Student: Here are the sequences. The target, a DUF1877 family protein from Vagococcus: MSFFTFSIEGEKMPSLGECDMDDELYDYIYLSFDTLESVWVDGIKRKGFDYCGVSTVEKDIKKLMEILVNWQKSFELLPDTIDISTSIDSQTGEAIPCIYQKKDIMNQLTQIVSICEKAIEMDKRVVVFGL

The starting design, a 94-residue minibinder: VPLTPLERAQRFEQRASDAQIALLHAVVEEGADLDEALERVLADEAYYELFTPEEREEFRQKARNIAASIQYAIDQGMDDHPRRKYEDMAAARQ

Co-folded model of the target and the binder:
Amino acid sequence: MSFFTFSIEGEKMPSLGECDMDDELYDYIYLSFDTLESVWVDGIKRKGFDYCGVSTVEKDIKKLMEILVNWQKSFELLPDTIDISTSIDSQTGEAIPCIYQKKDIMNQLTQIVSICEKAIEMDKRVVVFGL
Amino acid sequence: VPLTPLERAQRFEQRASDAQIALLHAVVEEGADLDEALERVLADEAYYELFTPEEREEFRQKARNIAASIQYAIDQGMDDHPRRKYEDMAAARQ
């Protein structure tokens, strides 16, 4: 599986572990991105992000930021330790637990919101690395 | 018994993940030329097993886009990103 790194086009890339979204968090929230337009590496505009590639957000950066802030508000209502499982054990049919500290989820979302804010201020695009 | 649409999508996603790992391994561990690594993936019939002609073409385009995305990351100075991604994906396979 993979993780996502968010960056500002034309700027220095963030250090590893900064502005990353864990694969488990992406899998939990990704349907929210179905309304976002991005340009994929082949030049074709699609909805959402390329899970195995590079996607560039141009017109919908504010919408991306709002989606992430809404998730922050939703996660805020939950206990300090939460299960964000999205997978099933094929042998037992039971959910495979994915236990997170809420603080860690909130930190990832905050870092990415900050990237979106800076990109808007600089009038630059957000590049999403799902590879 | 034919696969459900969900099962077909899951198979396709697994094959794409396998191709991504192979391309990352070639670049990160072997220091191989990315275009040559892509050609090896496209030529490996194991990726296409039980695919329809439409799925075969979709997979080939997917593999090309994965390679182009790896090259884009390298071109942007993200030299450490392909290595970290490969290591995380390889660990998940354990």

Where do they meet?

Tutor: The binder's third helix lies across the target's Val41, Asp42, Cys52, Val54 and Phe129, with the first helix alongside. The following loop and fourth helix reach the target's Phe3, Leu16 and Leu131. All structures and outcomes here are computed, so real binding may differ.

Student: In the first trial, the binder takes Gln20 to Val, Ser69 to Trp and Lys85 to Tyr. How does that rank?

Tutor: Far below the start, with no reliable binding pose predicted. Ser69 originally sits against the target's Gly53, Val54 and Leu131, hydrogen bonding to Val54's backbone, so tryptophan may not fit. But Gln20's contact with the target's Cys52 and Lys85's hydrogen bonds to the target backbone are also at stake.

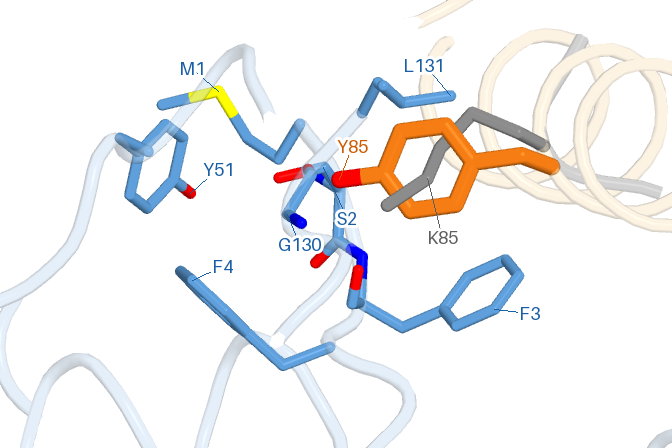
Lys85 to Tyr, overlaid on the earlier design's pose near the target's Phe3, Gly130 and Leu131, with the old side chain gray, the new orange and target residues blue. In every panel, a dashed line is a polar contact in that particular model; the discussion ignores those that don't recur across predictions.

Student: Is binding better after Lys62 to Arg, Met78 to Val and Met89 to Ile?

Tutor: It is predicted to be about unchanged, so the start stays. Arginine keeps the third helix's salt bridge to the target's Asp50. In the loop, valine holds the target's Met13 but loses Phe129, which the binder's His81 now touches. Position 89 only grazes the target either way.

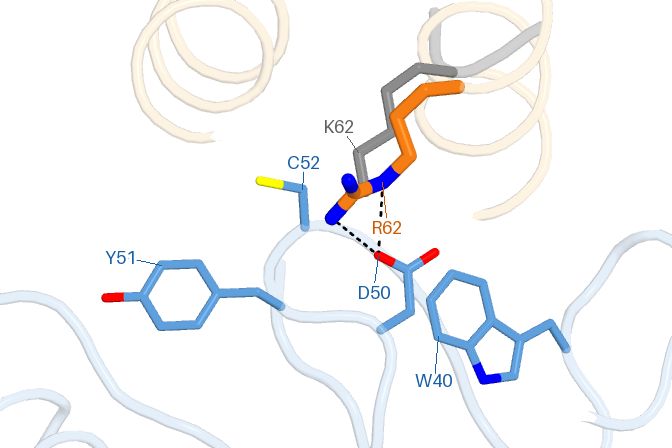
Lys62 to Arg, near the target's Asp50, Tyr51 and Cys52.

Student: How would you rate Asp80 to Ala with Asp88 to Gln?

Tutor: Most likely neutral for predicted binding, and neither is kept. Alanine gives up the loop's contact with the target's Leu16, while glutamine, in the fourth helix, settles closer against the target's Phe3. These may offset each other or simply matter little.

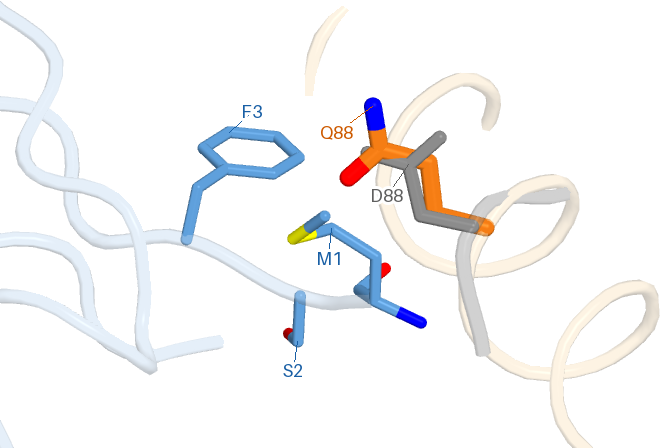
Asp88 to Gln, near the target's Met1, Ser2 and Phe3.

Student: Would Asn65 to Asp, Arg84 to Gln and Asp88 to Phe bind weaker or stronger?

Tutor: Much weaker, by prediction, with no dependable pose. Asn65 hydrogen bonds to the target's Asp42, which aspartate would probably repel. Glutamine also cannot replace Arg84's salt bridge to the target's Asp20. The blame cannot be divided.

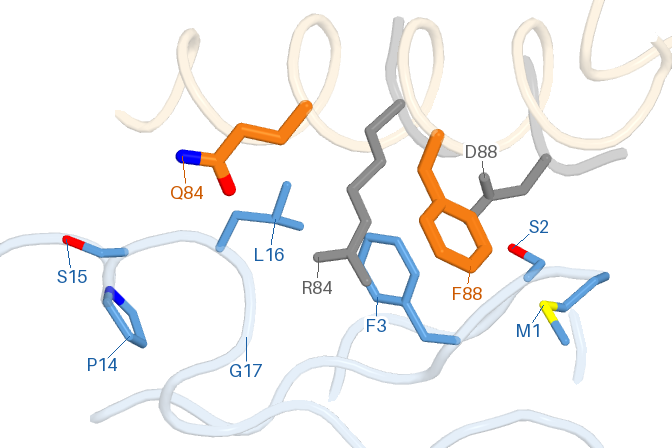
Arg84 to Gln and Asp88 to Phe, near the target's Phe3 and Leu16.

Student: Where do Ser17 to Glu, Gln20 to Leu and Pro53 to Glu rank?

Tutor: Above the start in predicted binding, making this the best design so far. In the first helix, Glu17 lies against the target's Tyr51 and hydrogen bonds to it, where serine made no lasting contact. Leu20 keeps the target's Cys52 and adds Leu131, hydrophobic neighbors that plausibly suit it. Position 53 stays out of contact.

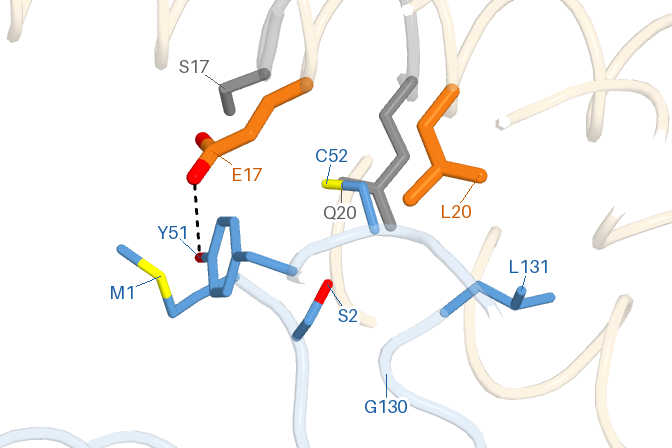
Gln20 to Leu and Ser17 to Glu, near the target's Tyr51, Cys52 and Leu131.

Student: From there, do Glu13 to Phe, Leu20 to Ala and Asn65 to Ala improve binding?

Tutor: No, it is predicted to be far worse. Position 13 leaves the target's Tyr51, Ala20 no longer reaches the target's Cys52, and Ala65 loses the target's Val41 and Asp42. Both alanines seem too short to maintain these contacts.

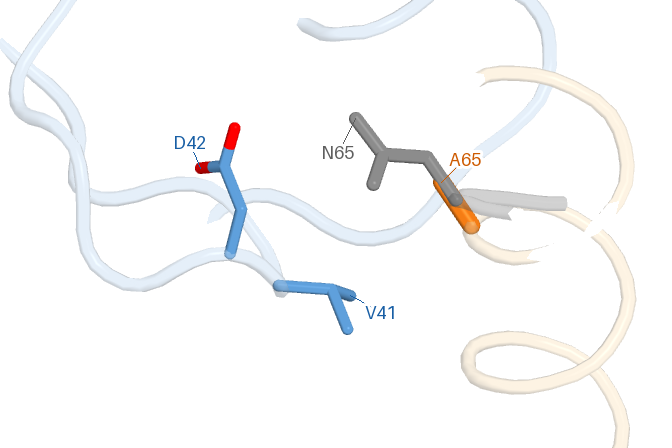
Asn65 to Ala, near the target's Val41 and Asp42.

Student: What is your rating of Leu20 to Pro, Gln76 to Met and Lys85 to Leu?

Tutor: Very harmful, the prediction says. Pro20 loses its contacts and may distort the first helix, since Glu17's hydrogen bond goes too. Leu85 still touches the target's Leu131, but its side chain cannot hydrogen bond to the backbone there or at Phe3. Met76 merely brushes the target's Phe129.

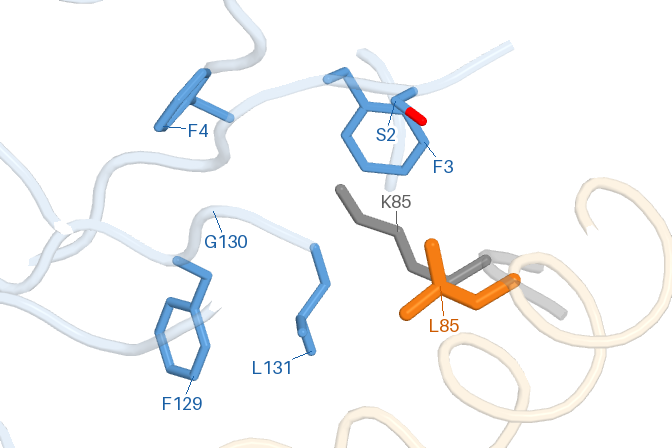
Lys85 to Leu, near the target's Phe3, Gly130 and Leu131.

Student: Weaker or stronger with His81 to Phe and Lys85 to Arg?

Tutor: Stronger is expected, and both are carried forward. In the loop, Phe81 trades a hydrogen bond to the backbone of the target's Leu131 for packing against that residue. Arg85 keeps its own bond to that backbone, though not the one to the target's Phe3. A hydrophobic ring beside a long hydrogen bond donor may suit this end of the target chain.

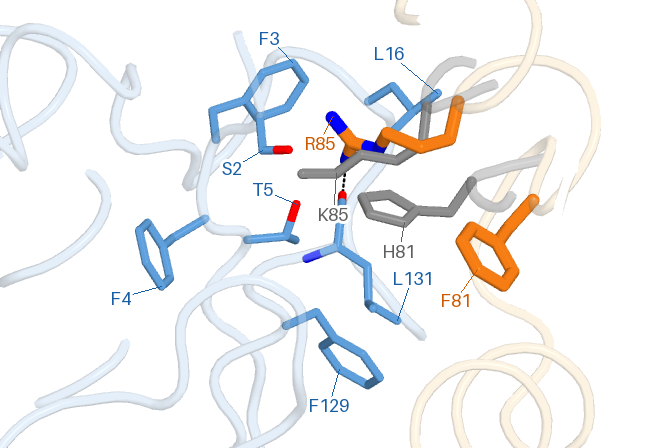
Lys85 to Arg and His81 to Phe, near the target's Phe3, Phe129 and Leu131.

Student: How do Tyr72 to Gln, Asp79 to Asn and Asp80 to Ile compare with the best design so far?

Tutor: They fall below it in predicted binding. Tyr72, in the third helix, spans the target's Val54 and Phe129, while glutamine keeps only Val54, suggesting that the ring matters. The loop changes add hardly any contact, and the hydrogen bonds from Glu17 and Lys62 to the target's Tyr51 disappear.

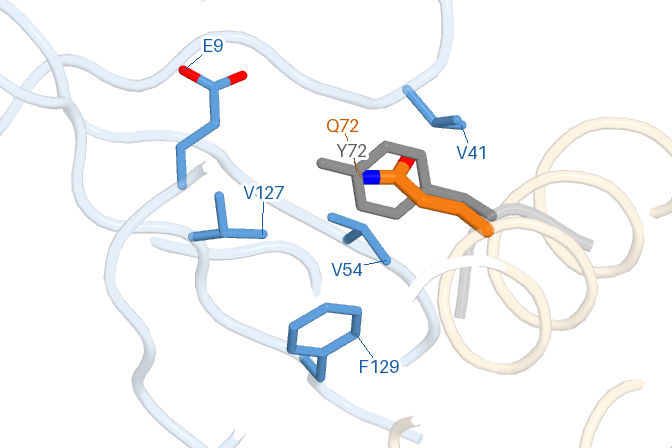
Tyr72 to Gln, near the target's Val54, Val127 and Phe129.

Student: Is binding better with Leu20 to Ile, Asn65 to Ile and Arg85 to Leu?

Tutor: No, far worse in the prediction, which finds no trustworthy pose. Hydrophobic side chains cannot replace Asn65's hydrogen bond to the target's Asp42 or Arg85's to the target's Leu131. That is a plausible cause, though Ile20 may contribute.

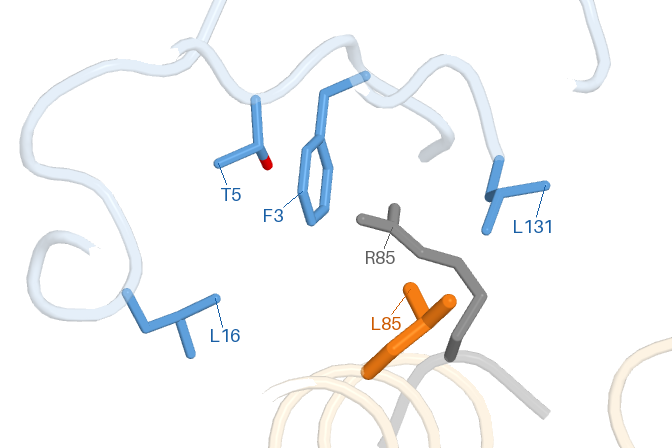
Arg85 to Leu, near the target's Phe3 and Leu131.

Student: How would you judge Ala16 to Met, Glu17 to Ile and Phe81 to Leu?

Tutor: Most likely very harmful to predicted binding. Ile17 loses the target's Tyr51, Met16 finds no partner, and Lys62 loses its salt bridge and hydrogen bond. Leu81 shifts from the target's Leu131 to Met13 and Phe129, which apparently does not compensate.

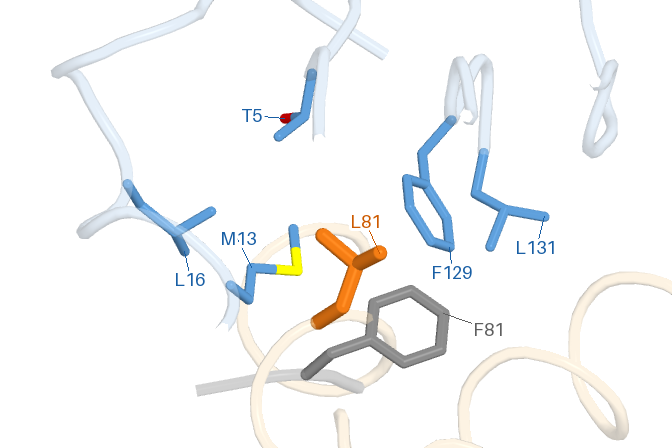
Phe81 to Leu, near the target's Met13, Phe129 and Leu131.

Student: And Phe81 to Leu with Ala16 to Gly and Lys62 to Pro: weaker or stronger?

Tutor: Much weaker is expected. Proline removes Lys62's links to the target's Asp50 and Tyr51, and Glu17 lets go of that tyrosine too. Glycine and proline may both unsettle their helices. Leu81 again leaves the target's Leu131, now for Phe3 and Phe129.

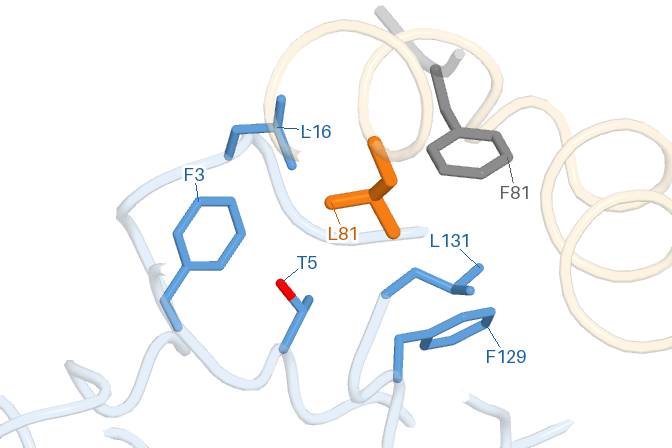
Phe81 to Leu, near the target's Phe3, Phe129 and Leu131.

Student: How should Glu7 to Gln, Glu13 to Lys and Ile21 to Phe rank?

Tutor: Higher in predicted binding, so they join the best design so far. All lie in the first helix, but only position 13 touches the target. Lysine stays against the target's Tyr51 and adds a salt bridge to Asp27. Matching that charge is the likeliest explanation, though the other changes could act indirectly.

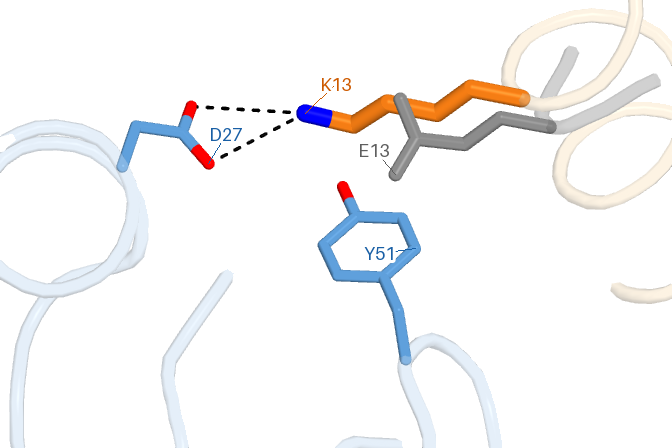
Glu13 to Lys, near the target's Asp27 and Tyr51.

Student: Does binding improve after Ala16 to Gln, Ile70 to Leu and Gln76 to Glu?

Tutor: No, it is predicted to worsen. Gln16 only skims the target's Tyr51 and Cys52, and Leu70 packs more closely on the target's Leu131. Glu76 loses the contact glutamine now makes with the target's Phe129, perhaps because a charge suits that surface poorly. The contacts do not fully explain the decline.

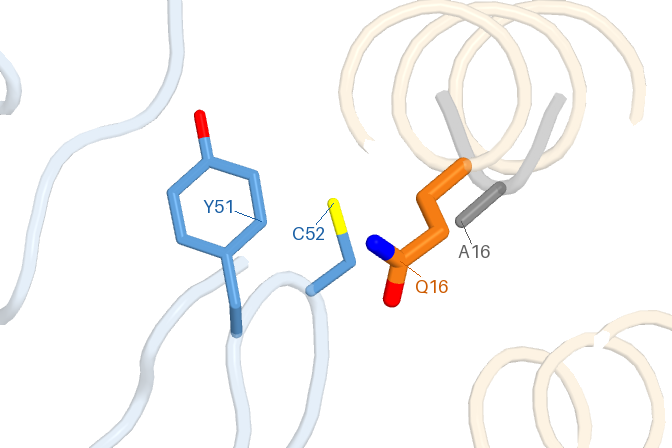
Ala16 to Gln, near the target's Tyr51 and Cys52.

Student: How do you rate Leu20 to Ile, Arg84 to Lys and Asp88 to Glu?

Tutor: Very harmful in the prediction, despite such similar side chains. Lys84 loses arginine's contact with the target's Leu16, but Ile20 still meets the target's Cys52 and position 88 remains marginal. So small a difference in contacts leaves the large drop unexplained.

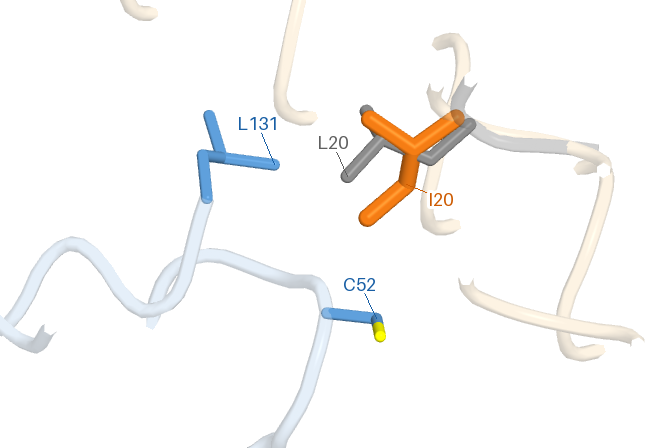
Leu20 to Ile, near the target's Cys52 and Leu131.

Student: Would Lys13 to Glu, Asn65 to Leu and Ala73 to Leu weaken or strengthen binding?

Tutor: Weaken it, according to the prediction. Glu13 puts a like charge beside the target's Asp27, replacing the salt bridge. Leu65 touches the target's Trp40 and Asp42 but loses the hydrogen bond. Leu73 adds the target's Leu131, yet may crowd its neighbors, since Ser69 loses that residue and Tyr72 loses the target's Phe129.

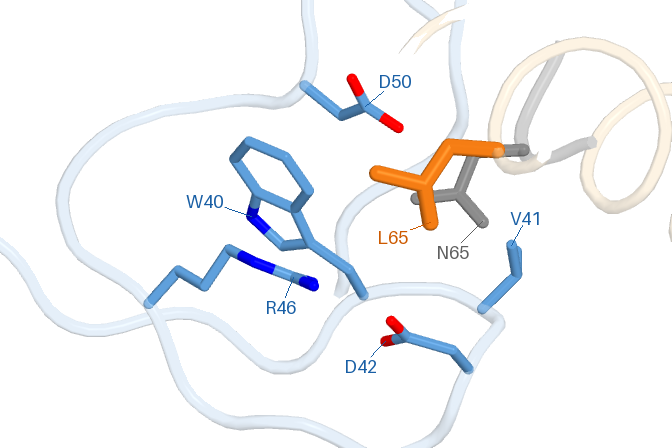
Asn65 to Leu, near the target's Trp40, Val41 and Asp42.

Student: Where do Lys62 to Asn, Tyr72 to Thr and Asp88 to Trp rank?

Tutor: Far below the best design so far in predicted binding. Neutral, shorter Asn62 loses the target's Asp50 and Tyr51, and Thr72 keeps the target's Val54 but not Phe129. Trp88 gains packing on the target's Met1 and Ser2 and a backbone hydrogen bond, seemingly too little in return.

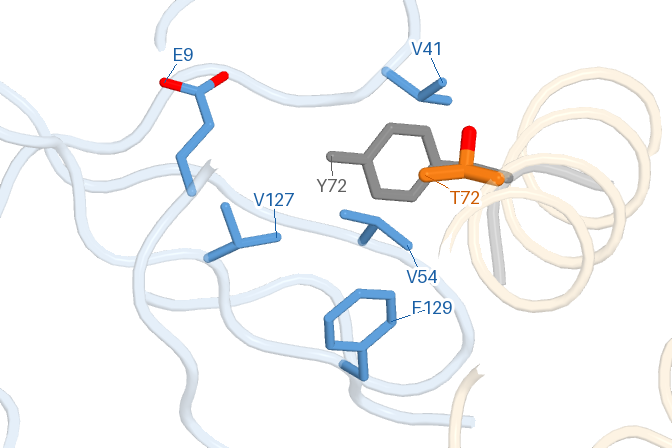
Tyr72 to Thr, near the target's Val54, Val127 and Phe129.

Student: Which design comes out best overall?

Tutor: The one carrying Gln7, Lys13, Glu17, Leu20, Phe21, Glu53, Phe81 and Arg85. It is predicted to bind far better than the start, with a confidently modelled interface: VPLTPLQRAQRFKQRAEDALFALLHAVVEEGADLDEALERVLADEAYYELFTEEEREEFRQKARNIAASIQYAIDQGMDDFPRRRYEDMAAARQ

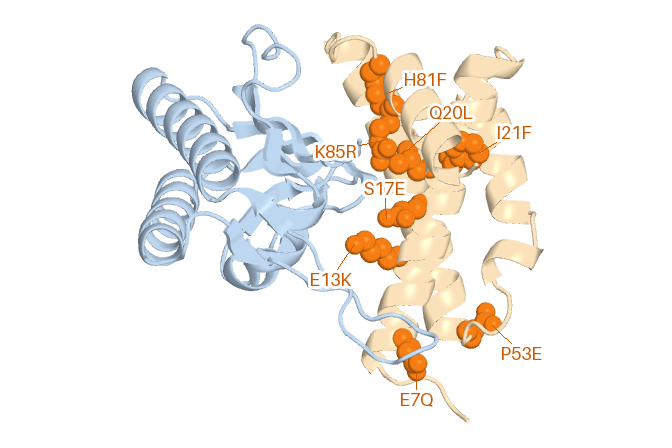
The final complex, with the target pale blue, the binder pale orange and side chains that differ from the start as orange spheres.

Student: What does this target want from a binder?

Tutor: Changes came in groups, so each position's role is inferred. The predictions favor positive charges facing the target's acids: Lys13 at Asp27, and lysine or arginine at 62 for Asp50. They favor hydrogen bonding from Glu17 to the target's Tyr51, Asn65 to its Asp42, and small Ser69 to its Val54 backbone.

For packing, they favor Leu20 on the target's Cys52, Tyr72 across its Val54 and Phe129, and Arg84 on its Leu16. The target's Leu131 seems best served by Phe81 together with Arg85.

They disfavor acids facing the target's Asp27 or Asp42, prolines within the contacting helices, bulk at 69 or 73, smaller side chains at 72, and hydrophobic replacements for the hydrogen bonding side chains at 17, 65 and 85.